Scientist: The target is an Lrp/AsnC ligand binding domain-containing protein from Actinomycetes: MARLDPRLTDDAASGTEDLAGPDLRAVIDPEALGRGLEVLIDVEIYAQDRRSFEEFEDTVASYDEVIEFRRMYGRPDYFIRVDVADHAAYEAFLTGRLSGLPAVLRLESHLTMKKIKTGP

The starting nanobody, numbered sequentially, is: QLQLVESGGGLVQAGGSLRLSCTASGSAATMGWFRQGPGKEREFVASIVWASGSTYYADSVKGRFTISRDNAKNTLYLQMNSLKSEDTAVYYCAAHTWSGFTLTLDHWGKGTRVTVSS

Folding the sequences together gives this model.
């Protein structure tokens, strides 16, 4: 494991942890590097009002697993792209974060088999 | 096939309380409550993720209603306090279930009537 680092200067307030280094951000847990499962999710919701849309959008956008999130014309209402480690991690993400959000009517997952061409 | 049976509805005066129950015949990923008032569309009230217990509420009921579950009895509850005439509605228990990689809100009870008199 090469040097990487993170417990950087900003931990001064806590003061005790060590440093483990690198955790810098740069010491990368192999599983973090192993977020090799991409899942594309179509979401349909009960449309209620502007606040309901905003609350749903803000909540989903806050999740680290979500790397792309769009509101769509037509169907689906939303498109979400997530990166997770494996199928078990994906199931935990769905059941722990997405399926309980208010107003969800339907979620449909499409697992990426192969990325043939991707944009910038 | 998952079946959901509600109970506990009734007539109550404004400011009063009621507790609704919904018993499920099997497993669901989430369960929740929806309601339909006179002349209105069905609207979300509250939900709970069955495994984790995380809860969600519509703004109109936050602080007054509490959703909970009893895993051993496979039963969902809605405690409704400080009831207002606007809470008059048929309350439906509903559940999301998995089919493969698809999660769908596709199971509904027949509903229980709540009437709040002023």
């Amino acid at each position: 494991m090469a040097r990487l680092d993170p417990r950087l200067t900003d931990d001064a307030a806590s003061g005790t942890e060590d440093l483990a280094g690198p955790d810098l951000r740069a010491v990368i847990d192999p599983e973090a590097l192993g977020r090799g499962l991409e899942v594309l999710i179509d979401v349909e919701i009960y449309a209620q009002d502007r606040r309901s849309f905003e609350e749903f959008e803000d909540t989903v956008a806050s999740y680290d697993e979500v790397i792309e999130f769009r509101r769509m014309y037509g169907r689906p209402d939303y498109f979400i792209r997530v990166d997770v480690a494996d199928h078990a991690a994906y199931e935990a993400f769905l059941t722990g974060r997405l399926s309980g959000l208010p107003a969800v009517l339907r979620l449909e997952s499409h697992l990426t088999m192969k990325k043939i061409k991707t944009g910038p | 096939q998952l079946q959901l049976v509600e109970s506990g509805g009734g007539l109550v005066q404004a400011g009063g309380s009621l507790r609704l129950s919904c018993t499920a015949s099997g497993s669901a990923a989430t369960m929740g409550w929806f309601r339909q008032g006179p002349g209105k569309e069905r609207e979300f009230v509250a939900s709970i993720v069955w495994a984790s217990g995380s809860t969600y509420y519509a703004d109109s009921v936050k602080g007054r209603f509490t959703i909970s579950r009893d895993n051993a009895k496979n039963t969902l509850y809605l405690q409704m306090n400080s009831l207002k005439s606007e809470d008059t509605a048929v309350y439906y228990c509903a559940a999301h279930t998995w089919s493969g990689f698809t999660l769908t809100l596709d199971h509904w009870g027949k509903g229980t009537r709540v009437t709040v008199s002023s």

How does it sit?

Colleague: All structures and mutation effects here come from computation, not measurement. The binder's Phe101, Leu103 and Leu105 form backbone hydrogen bonds along a target strand, at Ser109, Leu107 and Leu105. Its Thr30, Phe44, Ser47, Tyr56 and His96 meet the target loop from Ser99 to Val104, and its Trp98 rests against a helix.

Scientist: The binder's Thr102 lies against target Arg106. What does Thr102Ile do?

Colleague: It ranks better and becomes the incumbent. Isoleucine also reaches target Glu108, probably covering the nonpolar stems of both charged side chains.

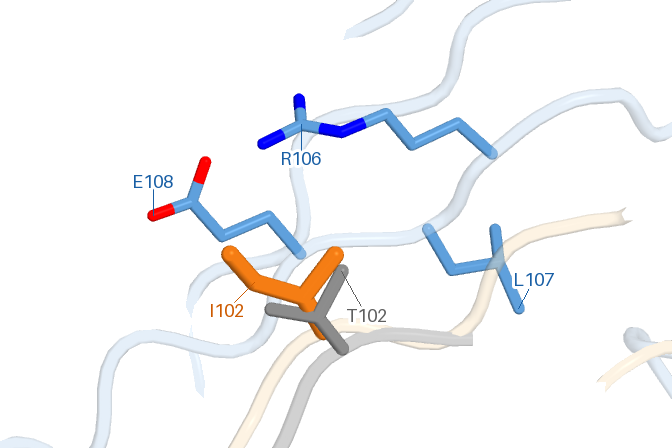
Thr102Ile, old side chain gray and new orange, with target Arg106 and Glu108 in blue. These views use one predicted model apiece and draw its polar contacts as dashes; the description keeps to bonds found in a majority of the models.

Scientist: And Tyr56Thr+Phe101Leu+Leu105Tyr? The originals touch the target loop, Ser109 and Leu111, and target Leu105, respectively.

Colleague: That ranks worse, with no reliable pose. Losing two aromatic contacts may hurt, but no mutation is isolated.

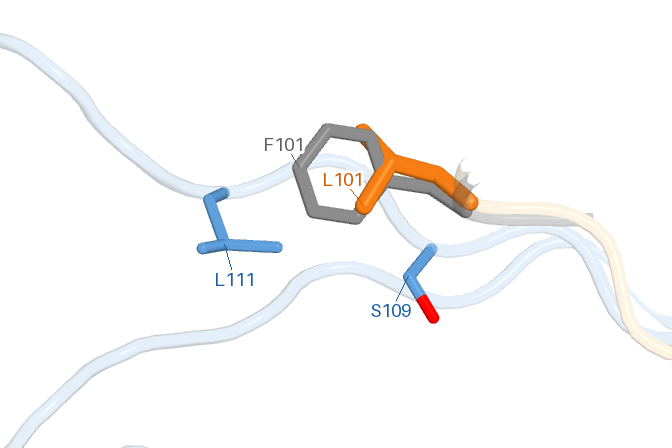
Phe101Leu beside target Ser109 and Leu111.

Scientist: Ser47Gly+Trp98Phe+Leu103Trp? Ser47 hydrogen-bonds to target Gly100, Trp98 touches Leu94, and Leu103 meets Ser99 and Leu107.

Colleague: The predicted effect is strongly negative, and the placement uncertain. The missing hydroxyl or extra bulk beside the strand could be responsible.

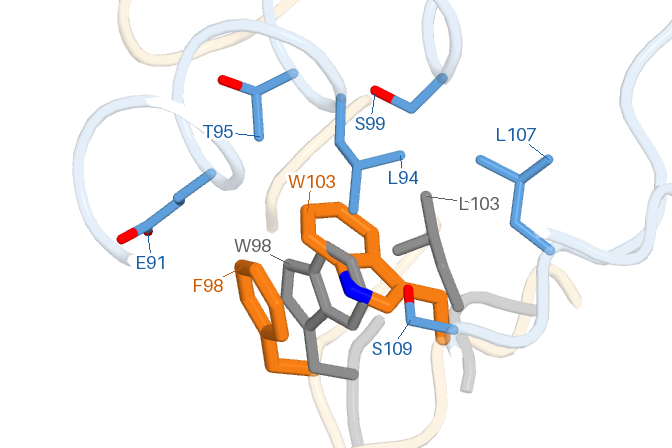
Leu103Trp and Trp98Phe, overlaid on the earlier pose, near target Leu94 and Leu107.

Scientist: Ser47Tyr+Leu103Gly+Leu105Ile changes that same serine and both leucines lining the target strand. What happens?

Colleague: It ranks far worse and finds no convincing fit. Tyrosine may crowd the loop, while flexible glycine may loosen the strand pairing.

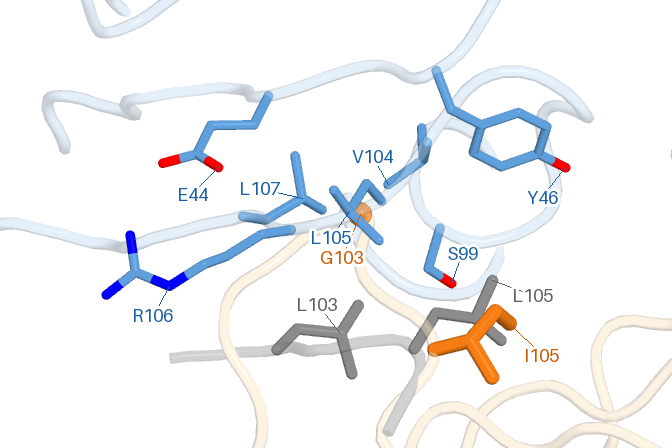
Leu103Gly and Leu105Ile, overlaid on the earlier pose, near target Tyr46, Leu105 and Leu107.

Scientist: What about Phe101Gly+Ile102Thr+Thr104Glu? The first two residues cover the strand, while Thr104 grazes target Leu105 and Arg106.

Colleague: It is predicted to diminish binding sharply, leaving the pose unresolved. It removes a ring and undoes the favorable isoleucine, plausibly stripping away too much nonpolar contact.

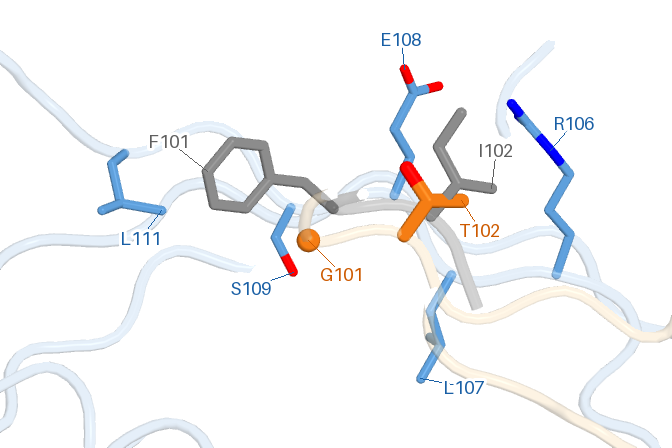
Phe101Gly and Ile102Thr with target Arg106, Glu108 and Leu111.

Scientist: And Trp98Val alone, where tryptophan touches target Leu94?

Colleague: The ranking hardly moves, and the incumbent keeps tryptophan. Valine makes no consistent target contact, suggesting this helix contact is dispensable.

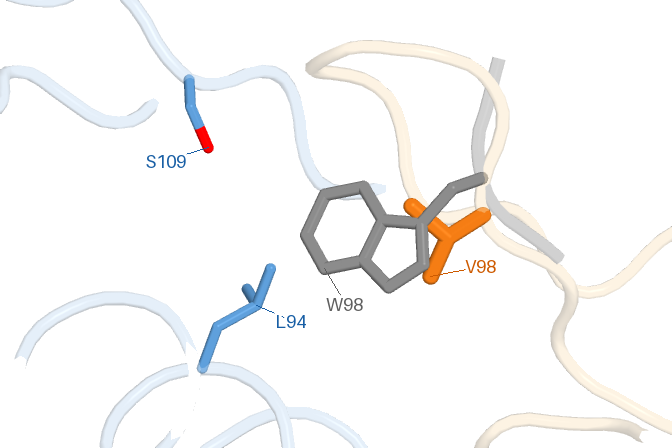
Trp98Val with target Leu94 and Ser109.

Scientist: How does Thr30Ala+Phe101Gly+Ile102Thr fare? Thr30 touches target Ser99, and the others lie along the strand.

Colleague: Far worse, without a dependable pose. Both variants containing Phe101Gly+Ile102Thr fall steeply, which casts suspicion on that pair without clearing Thr30Ala.

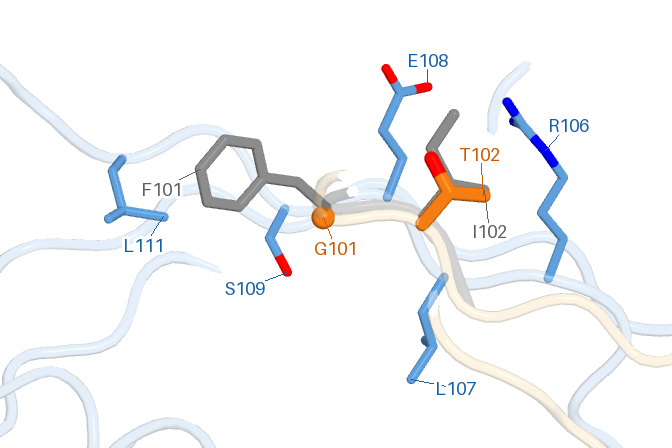
Phe101Gly and Ile102Thr, overlaid on the earlier pose, near target Arg106 and Leu111.

Scientist: Ala51Ser+Tyr56Trp+Ile102Val? Ala51 has no regular partner, Tyr56 covers target Gly100 through Pro102, and Ile102 meets Arg106 and Glu108.

Colleague: This ranks far better, and all three carry forward. Trp56 keeps the loop contacts and adds target Thr59, Ser51 brushes Thr95, and Val102 retains both partners. The binder's Phe101 also gains target Tyr90. The broader ring at 56 may cover the loop better, though the trial cannot apportion credit.

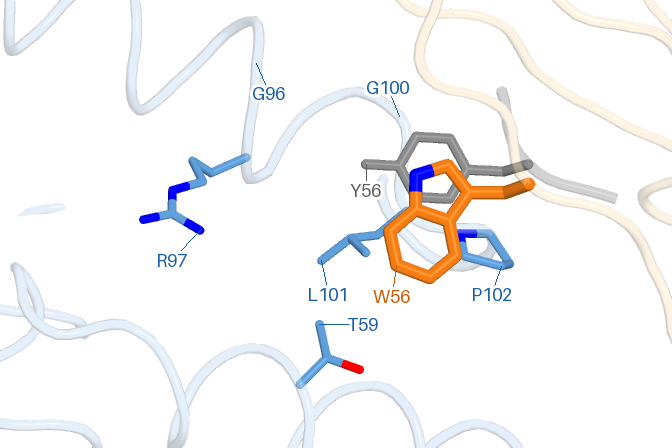
Tyr56Trp with target Thr59, Gly100, Leu101 and Pro102.

Scientist: What of Thr30Gln, at the contact with target Ser99?

Colleague: It ranks far worse. Glutamine hydrogen-bonds to the Ser99 backbone, but the binder's Ser47 and Trp56 both lose target Gly100. The longer side chain seems to unsettle its neighbors' fit.

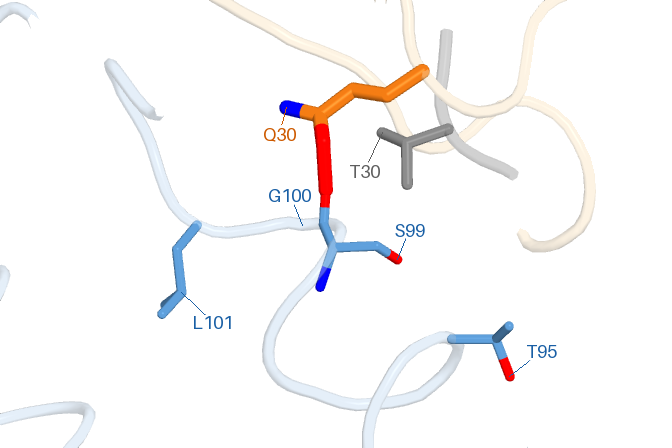
Thr30Gln with target Ser99 and Gly100.

Scientist: His96 hydrogen-bonds to the backbone of target Val104. What follows from His96Ile?

Colleague: The predicted effect is positive, making this the incumbent. Isoleucine trades that bond for contact with target Ser99, which the binder's Leu103 relinquishes, and Thr30 gains target Gly100. A nonpolar fit apparently outweighs the hydrogen bond.

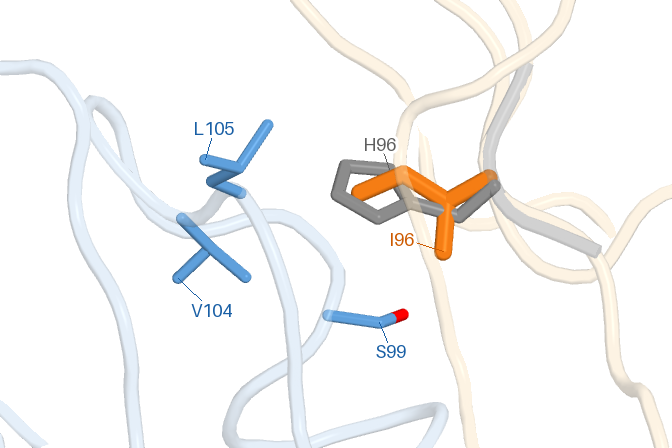
His96Ile with target Ser99 and Val104.

Scientist: Thr30Ala+Trp56Tyr+Thr104Glu? Thr30 now hydrogen-bonds to target Ser99, Trp56 covers the loop, and Thr104 skims the strand.

Colleague: Predicted binding drops steeply, and no trustworthy pose emerges. Weakening two loop contacts together is a plausible cause, though glutamate may contribute.

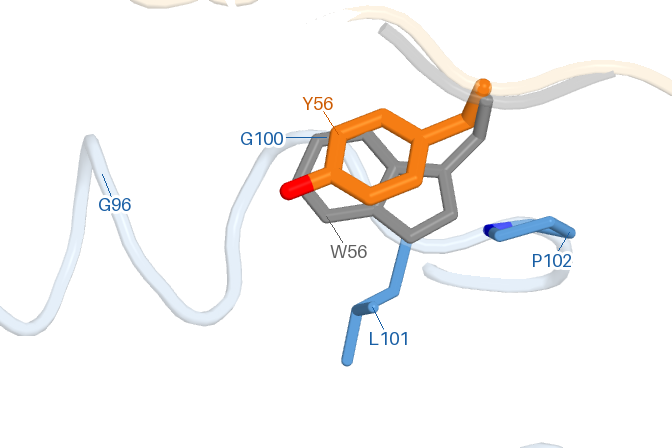
Trp56Tyr, overlaid on the earlier pose, near target Gly100 through Pro102.

Scientist: And Ile96Lys, replacing the isoleucine against target Ser99?

Colleague: It ranks far worse. Lysine hydrogen-bonds to the target backbone at Ser99, Leu101 and Val104, but the binder shifts and its Thr30 loses the loop. The new bonds probably cannot repay that loss and the cost of burying a charge.

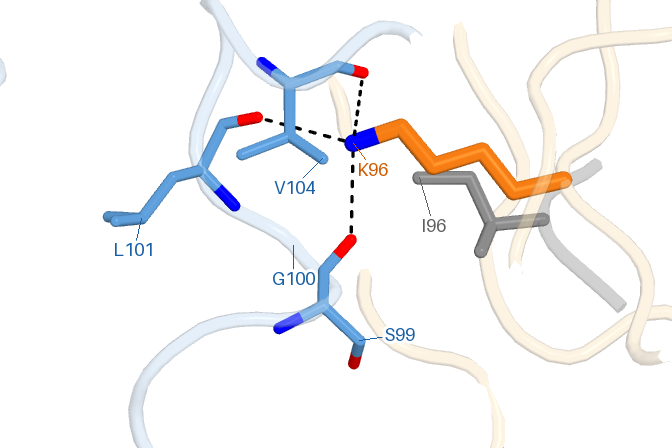
Ile96Lys with target Ser99, Leu101 and Val104.

Scientist: Thr30Ser+Phe101Leu+Thr104Asn? Thr30 meets target Ser99 and Gly100, Phe101 touches Tyr90, Ser109 and Leu111, and Thr104 grazes the strand.

Colleague: The predicted effect is strongly negative. Asn104 gains a hydrogen bond to target Arg106, but Ser30 no longer reaches Gly100, and the leucine misses Tyr90. The smaller side chains may leave gaps.

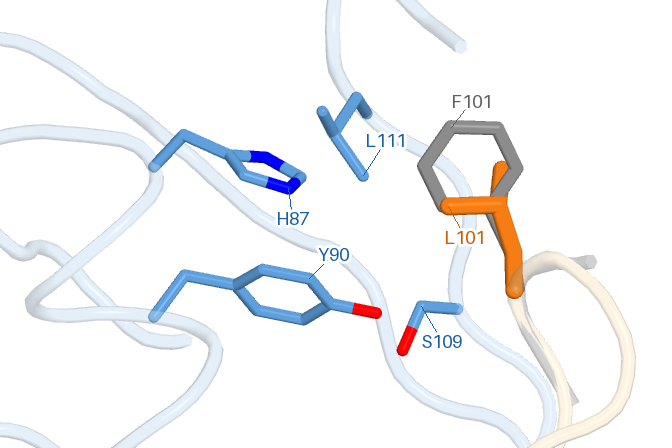
Phe101Leu with target Tyr90, Ser109 and Leu111.

Scientist: What does Ile96Glu do at the target Ser99 contact?

Colleague: It is predicted to diminish binding greatly. Glutamate only brushes the target, and the binder's Thr30 again loses the loop. With both charges faring badly, this site appears to prefer an uncharged occupant.

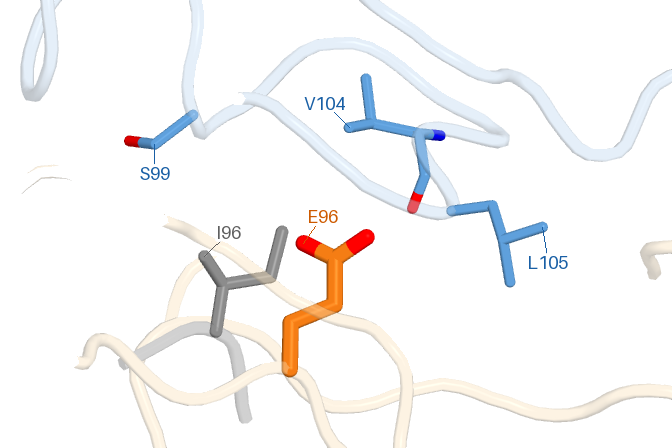
Ile96Glu with target Ser99, Val104 and Leu105.

Scientist: Val49 rests on target Thr95 and Gly96. How about Val49Ser?

Colleague: That ranks far worse, with no settled placement. A small polar group is probably a poor substitute for valine's methyls against the helix.

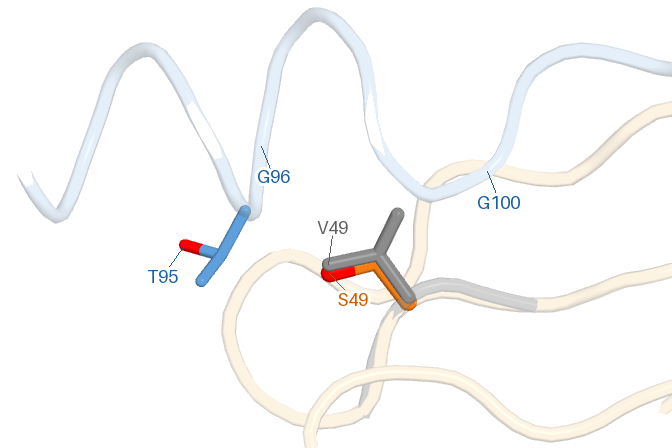
Val49Ser, overlaid on the earlier pose, near target Thr95 and Gly96.

Scientist: And Ser47Thr, where serine bonds to the backbone of target Gly100?

Colleague: The predicted effect is neutral, so serine stays. Threonine preserves the bond and leans on Gly100, while the binder's Thr30 loses that contact, perhaps an even exchange.

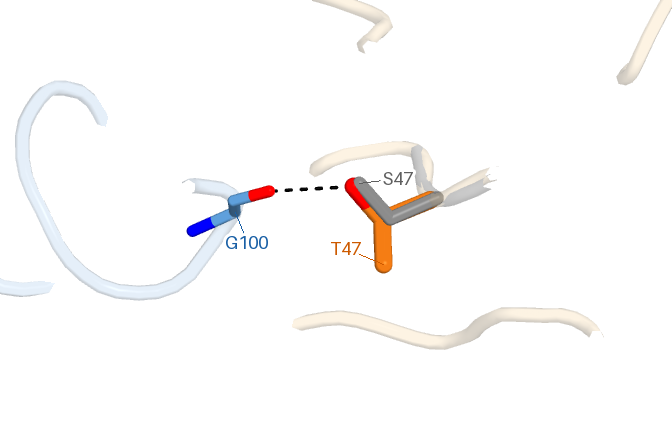
Ser47Thr with target Gly100.

Scientist: Ala29 only just reaches target Thr95 and Ser99. What comes of Ala29Leu?

Colleague: It ranks far worse and cannot be placed reliably. Light contact need not mean spare room: leucine may clash or distort the binder's own loop.

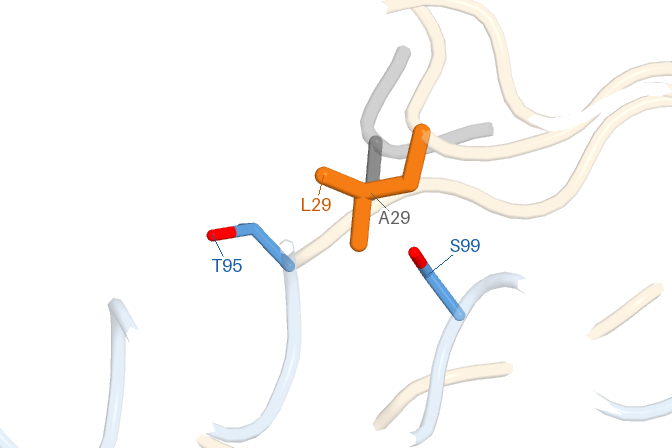
Ala29Leu with target Thr95 and Ser99.

Scientist: Leu103Trp+Thr104Asp+Leu105Ile? Leu103 touches target Leu94 and Leu107, Thr104 skims the strand, and Leu105 meets target Tyr46 and Leu105.

Colleague: Predicted binding falls sharply, although Asp104 forms a salt bridge with target Arg106. Trp103 keeps its backbone pairing, but Ile105 loses both its pairing and target Tyr46. The binder shifts and its Thr30 leaves the loop, possibly displaced by the added bulk.

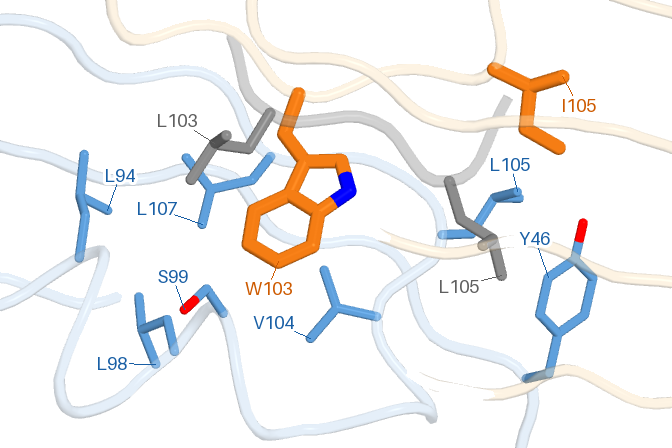
Leu103Trp and Leu105Ile with target Tyr46, Leu94, Leu105 and Leu107.

Scientist: Which design leads overall?

Colleague: Ala51Ser+Tyr56Trp+His96Ile+Thr102Val, which ranks far better than the start and has a confidently predicted interface: QLQLVESGGGLVQAGGSLRLSCTASGSAATMGWFRQGPGKEREFVASIVWSSGSTWYADSVKGRFTISRDNAKNTLYLQMNSLKSEDTAVYYCAAITWSGFVLTLDHWGKGTRVTVSS

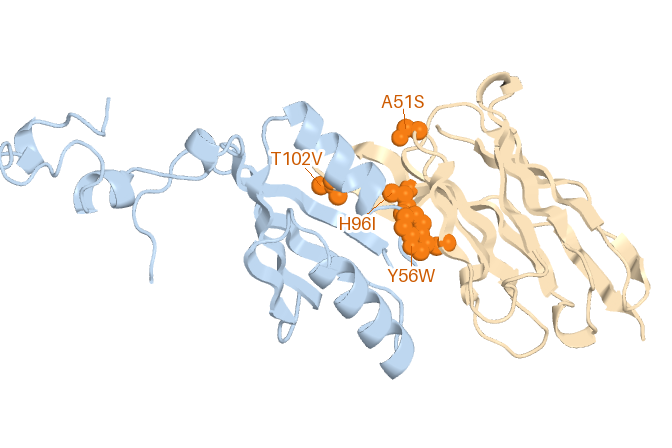
The final complex, target pale blue and binder pale orange, with side chains that differ from the start as orange spheres.

Scientist: What does this target want from a binder?

Colleague: The predictions favor holding its strand and neighboring loop together. Along the strand, they favor backbone pairing through binder positions 101, 103 and 105, with phenylalanine at 101 and leucines at the other two, although those preferences rest on combined mutations. Position 102 suits a branched nonpolar side chain.

Around the loop and helix, they favor a binder with threonine at 30, a small hydroxyl-bearing residue at 47, valine at 49, isoleucine at 96 and probably tryptophan at 56. Position 98 tolerates something smaller.

They argue against charge at 96, bulk at 29 or 30, serine at 49 and probably glycine in the paired strand. An added hydrogen bond or salt bridge is not expected to help when the surrounding fit is lost.